Researcher: The target is an SMI1/KNR4 family protein from Nocardia, possibly a single domain of it: MSRESADARQDELFRLIWDAMVEAAPPDWLRLDLMYMSVGDATELTLWGAWHEPELRSLDVPEPVELALQELRSTMYKPGEGTWFAARFYLTAPRQEFVIFDFDNDPAFENPIDPSEWRRDIALYPRDPQFVQKWLRELLT

The starting nanobody, numbered sequentially along its chain, is: QVQLQESGGGLVQPGGSLRLSCAASGTRFRYFYMGWYRQAPGKERELVASIFGFDFQYYAESVEGRFTISRDNVKNTLYLQMNSLKPEDTAMYYCRDYKRDSWGQGTQVTVSS

A model of the two together, with the target as the first chain:
């Protein structure tokens, strides 16, 4: 896939994710917060919303969203530099869109994952030694 | 399983301040989906303040401008700074973790002259 086609596909994936978050939420939300972490075959994915009458509610994440996140993660891989371990998509009413990708920090899975998942992930998305942070190097040994 | 332990309550005069803490154990918190609730005798438990994700905060109208919710990710601790306390703030205060539907055992705040 060319760089132009990859950029266009990434934009399509972003739009799919944003639109799905809005569609999953009951009306009048103040903030929607989607968190995704992926290492090897291990994932954590949540969608939360906040409303004026003031409930924090977990929302079901439509299956196409996780597939889009998986694809996005692979398209953002840079050979020798890796890909991100965590992504946060959040919307502030009426629809201010923000995304953060974390390439460098421990995603801090709530449920501890087997160290073999880290080794599997690095085999799929290799990093040169200079892109392997101390915390990650310690997990791999 | 997450365990929540509140502290910092006590007896204070009107206009005073208290800082409540809710220490969480049993899991790692990167983002907080938590809130403070209170219940006065004979009344229903009501939401006081909540923190959502990294930076979003909500306050009940009755406490806005006087109370501040915050967190410390290193200590896995939620805080409620309560200033300009009034007798109507007298209640048992509870922290709640929405993600695991867990509650602390509460800490008493009494505002009395």

Modeller: All structures and outcomes here come from computation, and none from experiment.

Researcher: Step one puts leucine in place of the binder's Tyr31, glycine in place of Asp55 and methionine in place of Tyr98. What happens?

Modeller: The modelled interface deteriorates sharply, and the start remains the incumbent, our best design so far. Tyr31 rests against target Met35 and Arg88, Asp55 pairs with target Arg31 and Arg88, and Tyr98 lies against target Trp48 and Leu56. The variant has no reliable placement, and the edits' effects cannot be separated.

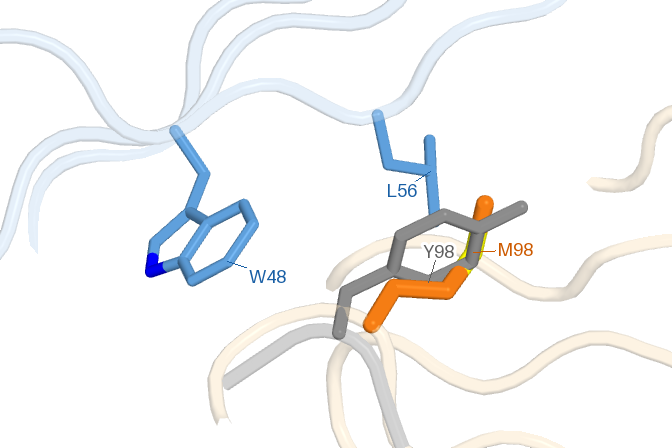
Methionine in place of Tyr98, superimposed on the earlier pose near target Trp48 and Leu56, with the old side chain gray, the new one orange and target residues blue. These views use one predicted model apiece and draw its polar contacts as dashes; the text goes by what most predictions agree on, which may be fewer bonds.

Researcher: What about glutamate in place of Phe56 and phenylalanine in place of Tyr58, both in CDR2?

Modeller: Predicted affinity increases, and both edits enter the incumbent. Phe56 touched target Leu30, Arg31 and Ala50, whereas glutamate forms a salt bridge with Arg31 and a hydrogen bond to target Tyr90. Phe58 gives up tyrosine's hydrogen bond to the backbone of target His52, but keeps Pro54 and takes over Leu30 and Ala50. The binder's Asp55 loses its salt bridges. The pair plausibly works by matching acid to arginine and ring to nonpolar surface.

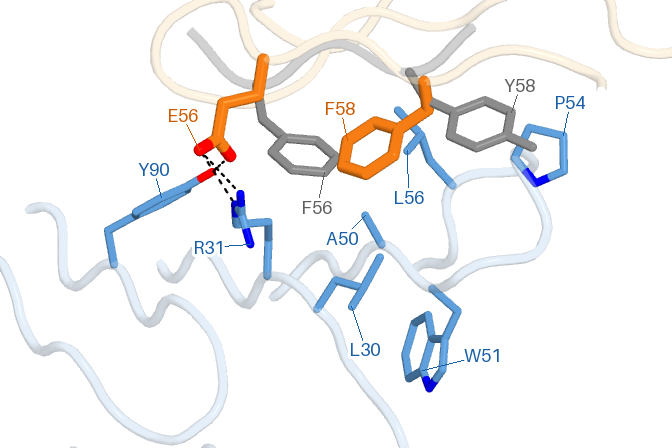
Glutamate in place of Phe56 and phenylalanine in place of Tyr58, with target Leu30, Arg31, Ala50, Pro54 and Tyr90.

Researcher: And glycine in place of Phe32, in CDR1?

Modeller: That is predicted to be strongly deleterious, so it is dropped. Phe32 has no consistent target contact in this incumbent, yet the variant finds no dependable pose. Contacts do not explain this; glycine may loosen the loop.

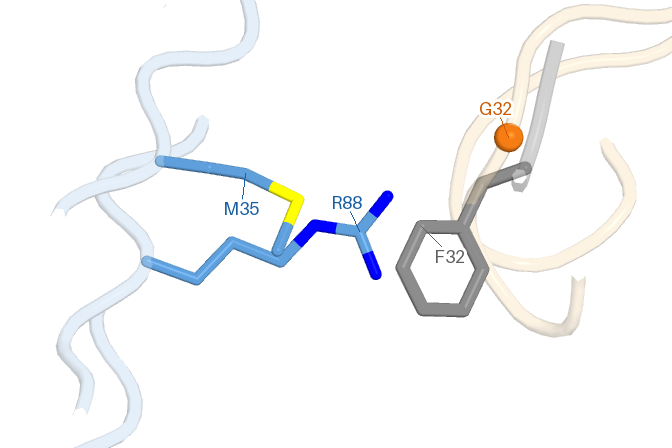
Glycine in place of Phe32, superimposed on the earlier pose near target Met35 and Arg88.

Researcher: Next comes arginine in place of Gly53, with asparagine in place of Lys99.

Modeller: Together they are predicted to destabilize the complex severely, and neither is kept. The backbone of Gly53 hydrogen-bonds to target Tyr90, and Lys99 pairs with target Glu44. Arginine might crowd that close approach, and asparagine removes the charge, but the variant's placement is too uncertain to tell.

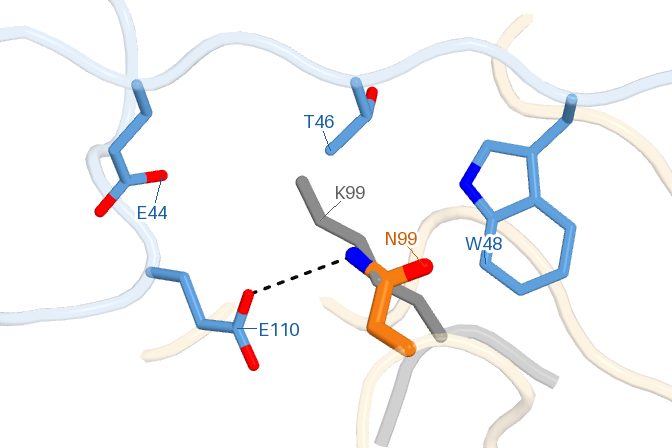
Asparagine in place of Lys99, with target Glu44, Thr46, Trp48 and Glu110.

Researcher: How does tyrosine fare in place of both Arg30 and Arg96?

Modeller: The variant is predicted to bind much more weakly, so the incumbent stands. Tyr30 reaches target Ala108, where the arginine had no steady partner. However, Tyr96 forfeits the salt bridge to target Glu55, and the binder's Leu47 and Ser50 lose their hold on the target loop from Pro54 to Leu56. Weaker anchoring there may outweigh the gain.

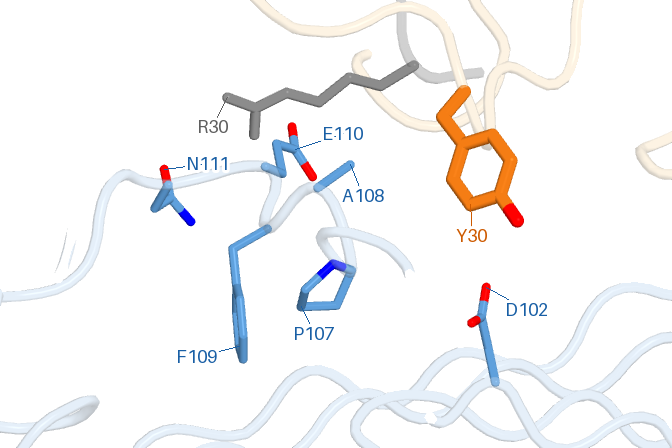
Tyrosine in place of Arg30, with target Pro107, Ala108, Phe109 and Glu110.

Researcher: Suppose we put tryptophan in place of Phe58.

Modeller: Predicted affinity decreases steeply, and Phe58 stays. Tryptophan retains target Pro54 but loses Leu30 and Ala50, while binder Leu47 and Ser50 again lose contacts with the neighbouring target loop. The double ring is probably too bulky for a site that accepts phenylalanine or tyrosine.

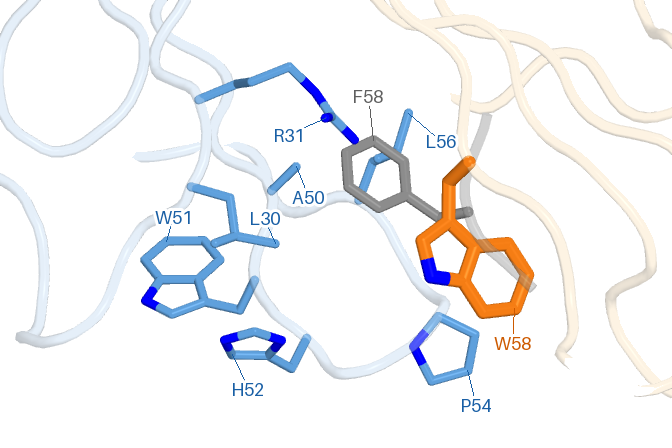
Tryptophan in place of Phe58, with target Leu30, Ala50, Pro54 and Leu56.

Researcher: What does serine in place of Phe29 do?

Modeller: The modelled interface improves, making this the new incumbent. Phe29 had no lasting contact, while serine hydrogen-bonds to target Glu110 and the backbone of target Ala108. A small hydroxyl group seems to suit this polar loop, even though binder Lys99 loses its bridge to target Glu44.

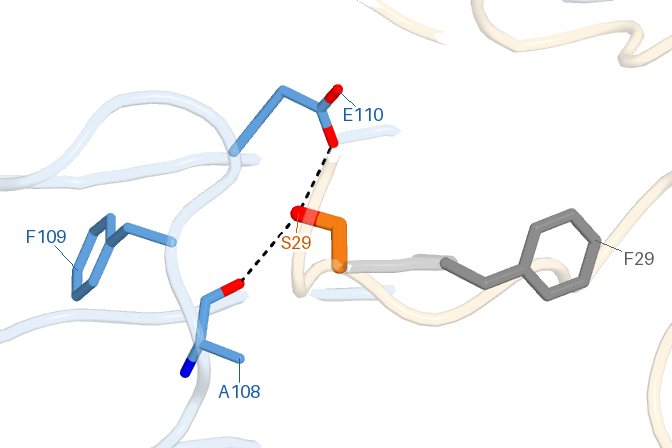
Serine in place of Phe29, with the earlier binder superimposed on the new pose beside target Ala108, Phe109 and Glu110.

Researcher: Now take lysine in place of Arg28 and glycine in place of Tyr98.

Modeller: This pair is predicted to be highly deleterious and is discarded. Arg28 pairs with target Asp106 and leans on Ala108, while Tyr98 covers target Trp48 and Leu56. No trustworthy pose emerges. Lysine preserves the charge whereas glycine removes a whole ring, so I suspect glycine more, though neither edit is isolated.

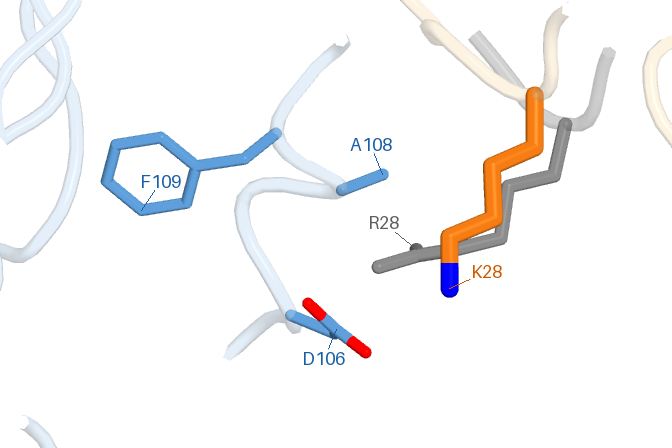
Lysine in place of Arg28, with target Asp106, Ala108 and Phe109.

Researcher: And isoleucine in place of Tyr98, on its own?

Modeller: The modelled interface deteriorates badly, so tyrosine remains. Isoleucine still touches target Trp48 and Leu56, but CDR1 contacts shift: binder Arg28 leaves target Ala108, and Phe32 loses target Met35 and Arg88, which it reaches in this incumbent. A flat aromatic ring may seat the binder against Trp48 in a way a branched chain cannot.

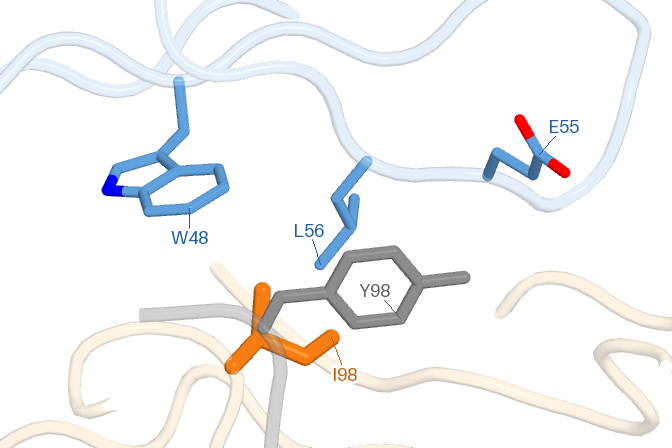
Isoleucine in place of Tyr98, with target Trp48, Glu55 and Leu56.

Researcher: Then there is tyrosine in place of Phe54, with leucine in place of Tyr98.

Modeller: Predicted affinity decreases greatly, and the incumbent is unchanged. Phe54 sits against the target's Arg88, Tyr90, Phe98 and Ile100; tyrosine here keeps only Phe98 and Ile100. Binder Leu98 holds target Leu56 but loses Trp48. Given the isoleucine result, losing the ring at 98 could account for this, so Tyr54 cannot be judged yet.

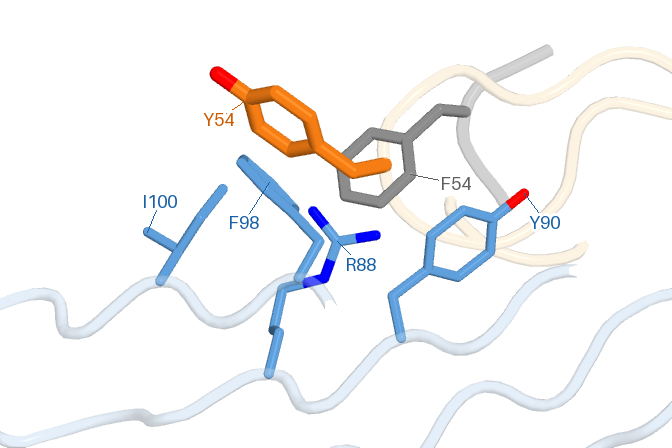
Tyrosine in place of Phe54, with the target's Arg88, Tyr90, Phe98 and Ile100.

Researcher: What of leucine in place of Phe32, glutamate in place of Phe54 and methionine in place of Tyr98?

Modeller: The combination is predicted to destabilize the complex greatly, and none of it carries forward. Leu32 loses target Met35 and Arg88, Glu54 only grazes Arg88, and Met98 keeps target Leu56 without Trp48. Binder Phe52 also slips off target Gly49 and Ala50. The blame cannot be divided, though position 98 again lacks a ring.

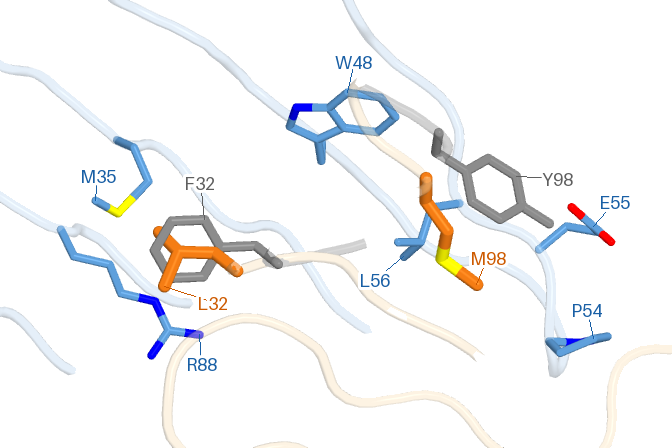
Methionine in place of Tyr98 and leucine in place of Phe32, with target Met35, Trp48, Leu56 and Arg88.

Researcher: How about just asparagine in place of Phe54?

Modeller: It is predicted to be neutral, so the incumbent keeps Phe54. Asparagine gives up the target's Phe98 and Ile100, stays against Tyr90 and adds a hydrogen bond to Arg88. That polar bond may offset the lost nonpolar contact.

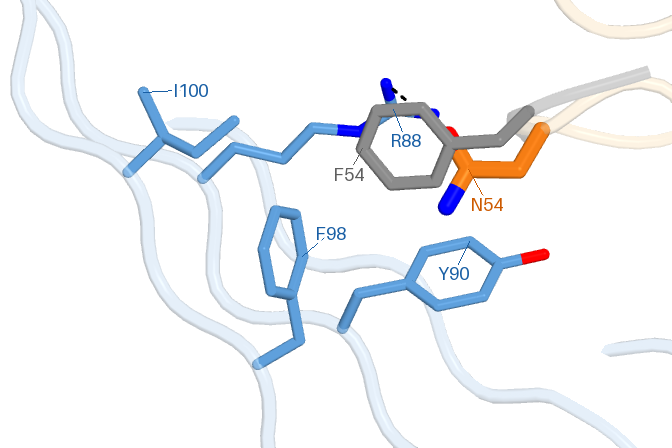
Asparagine in place of Phe54, with the target's Arg88, Tyr90, Phe98 and Ile100.

Researcher: And leucine in place of Tyr33?

Modeller: This design is predicted to bind more weakly and is set aside. Leucine still meets target Trp48, but has no hydroxyl to maintain the hydrogen bond to target Asp33. Binder Phe32 also loses its contacts. New salt bridges from binder Lys99 to target Glu44 and Glu110 apparently do not compensate.

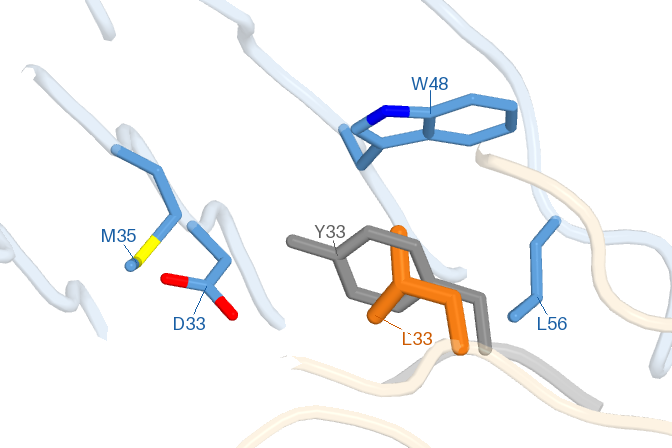
Leucine in place of Tyr33, with target Asp33, Met35, Trp48 and Leu56.

Researcher: What follows from valine in place of Arg30 and leucine in place of Phe52?

Modeller: A large deterioration of the modelled interface, so both are rejected. Arg30 only brushes target Asp106 to Ala108, and valine makes no stable contact. Phe52 spans target Arg31, Asp33, Trp48, Gly49, Ala50, Leu56 and Tyr90, of which leucine retains just Arg31, Leu56 and Tyr90. Underfilling this central site is the likelier cause, although the edits come together.

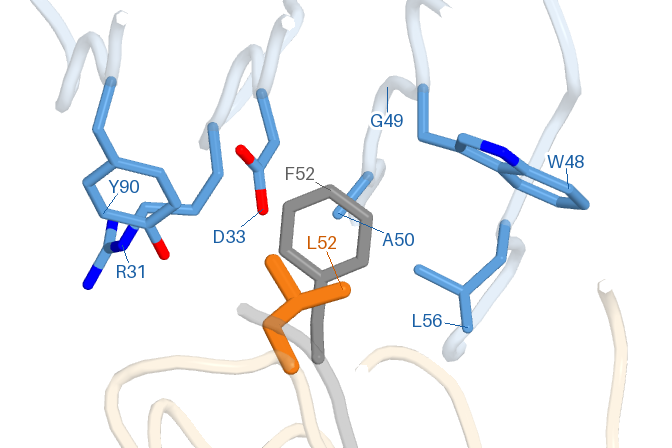
Leucine in place of Phe52, with target Arg31, Asp33, Trp48, Gly49, Ala50, Leu56 and Tyr90.

Researcher: Consider methionine in place of Phe32, tyrosine in place of Phe54 and phenylalanine in place of Tyr98.

Modeller: These edits are predicted to be beneficial together, and all join the incumbent. Met32 loses target Met35 and only skims Asp33 and Arg88. Tyr54 leaves the target's Phe98 and Ile100, but lies against Arg88 and Tyr90 and hydrogen-bonds to Arg88. The binder's Phe98 preserves contact with target Trp48 and Leu56, suggesting that the ring matters there more than the hydroxyl. No single edit can take the credit.

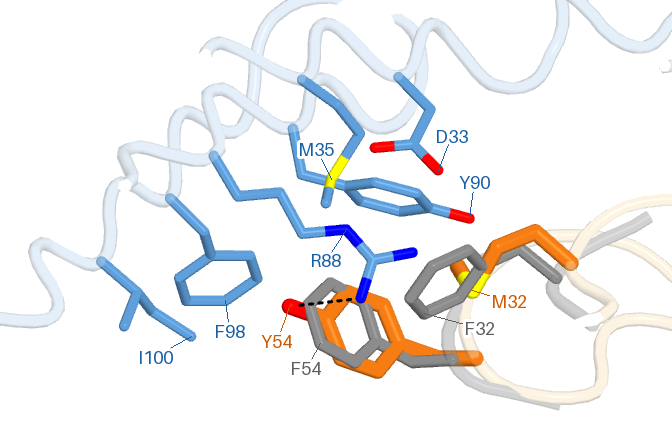
Tyrosine in place of Phe54 and methionine in place of Phe32, with target Asp33, Met35, Arg88 and Tyr90.

Researcher: Which design is best overall?

Modeller: This one, carrying Ser29, Met32, Tyr54, Glu56, Phe58 and Phe98. It has a confidently modelled interface and is predicted to bind far more tightly than the start: QVQLQESGGGLVQPGGSLRLSCAASGTRSRYMYMGWYRQAPGKERELVASIFGYDEQFYAESVEGRFTISRDNVKNTLYLQMNSLKPEDTAMYYCRDFKRDSWGQGTQVTVSS

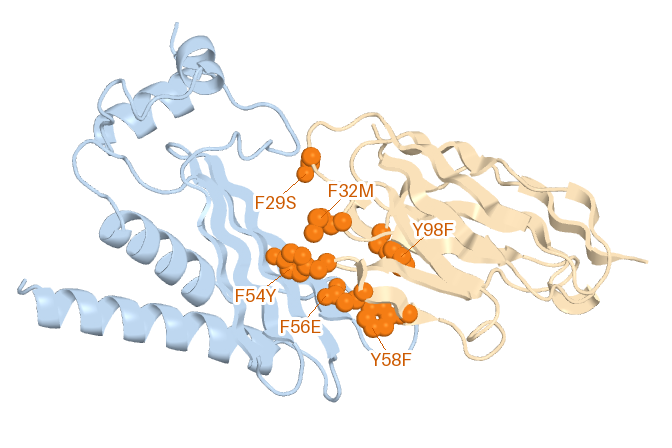
The final complex, with the target pale blue, the binder pale orange and side chains that differ from the start as orange spheres.

Researcher: So what does this target want from a binder?

Modeller: The predictions favor an aromatic core: binder Phe52 across the target strands around Trp48 and Ala50, phenylalanine or tyrosine at 98 against target Trp48 and Leu56, Phe58 over target Leu30, Ala50 and Pro54, and Tyr33 bonded to target Asp33.

Around that core they favor matched polar groups: binder Glu56 for target Arg31 and Tyr90, Arg28 for target Asp106, and Ser29 and Arg100 near target Glu110. Position 54 is more tolerant, accepting either a ring or an amide beside target Arg88 and Tyr90.

They disfavor tryptophan at binder position 58, glycine at 32, leucine at 33 and non-aromatic residues at 98. Shrinking Phe52, enlarging Gly53 and replacing Arg96 also look risky, though that evidence comes only from combined edits.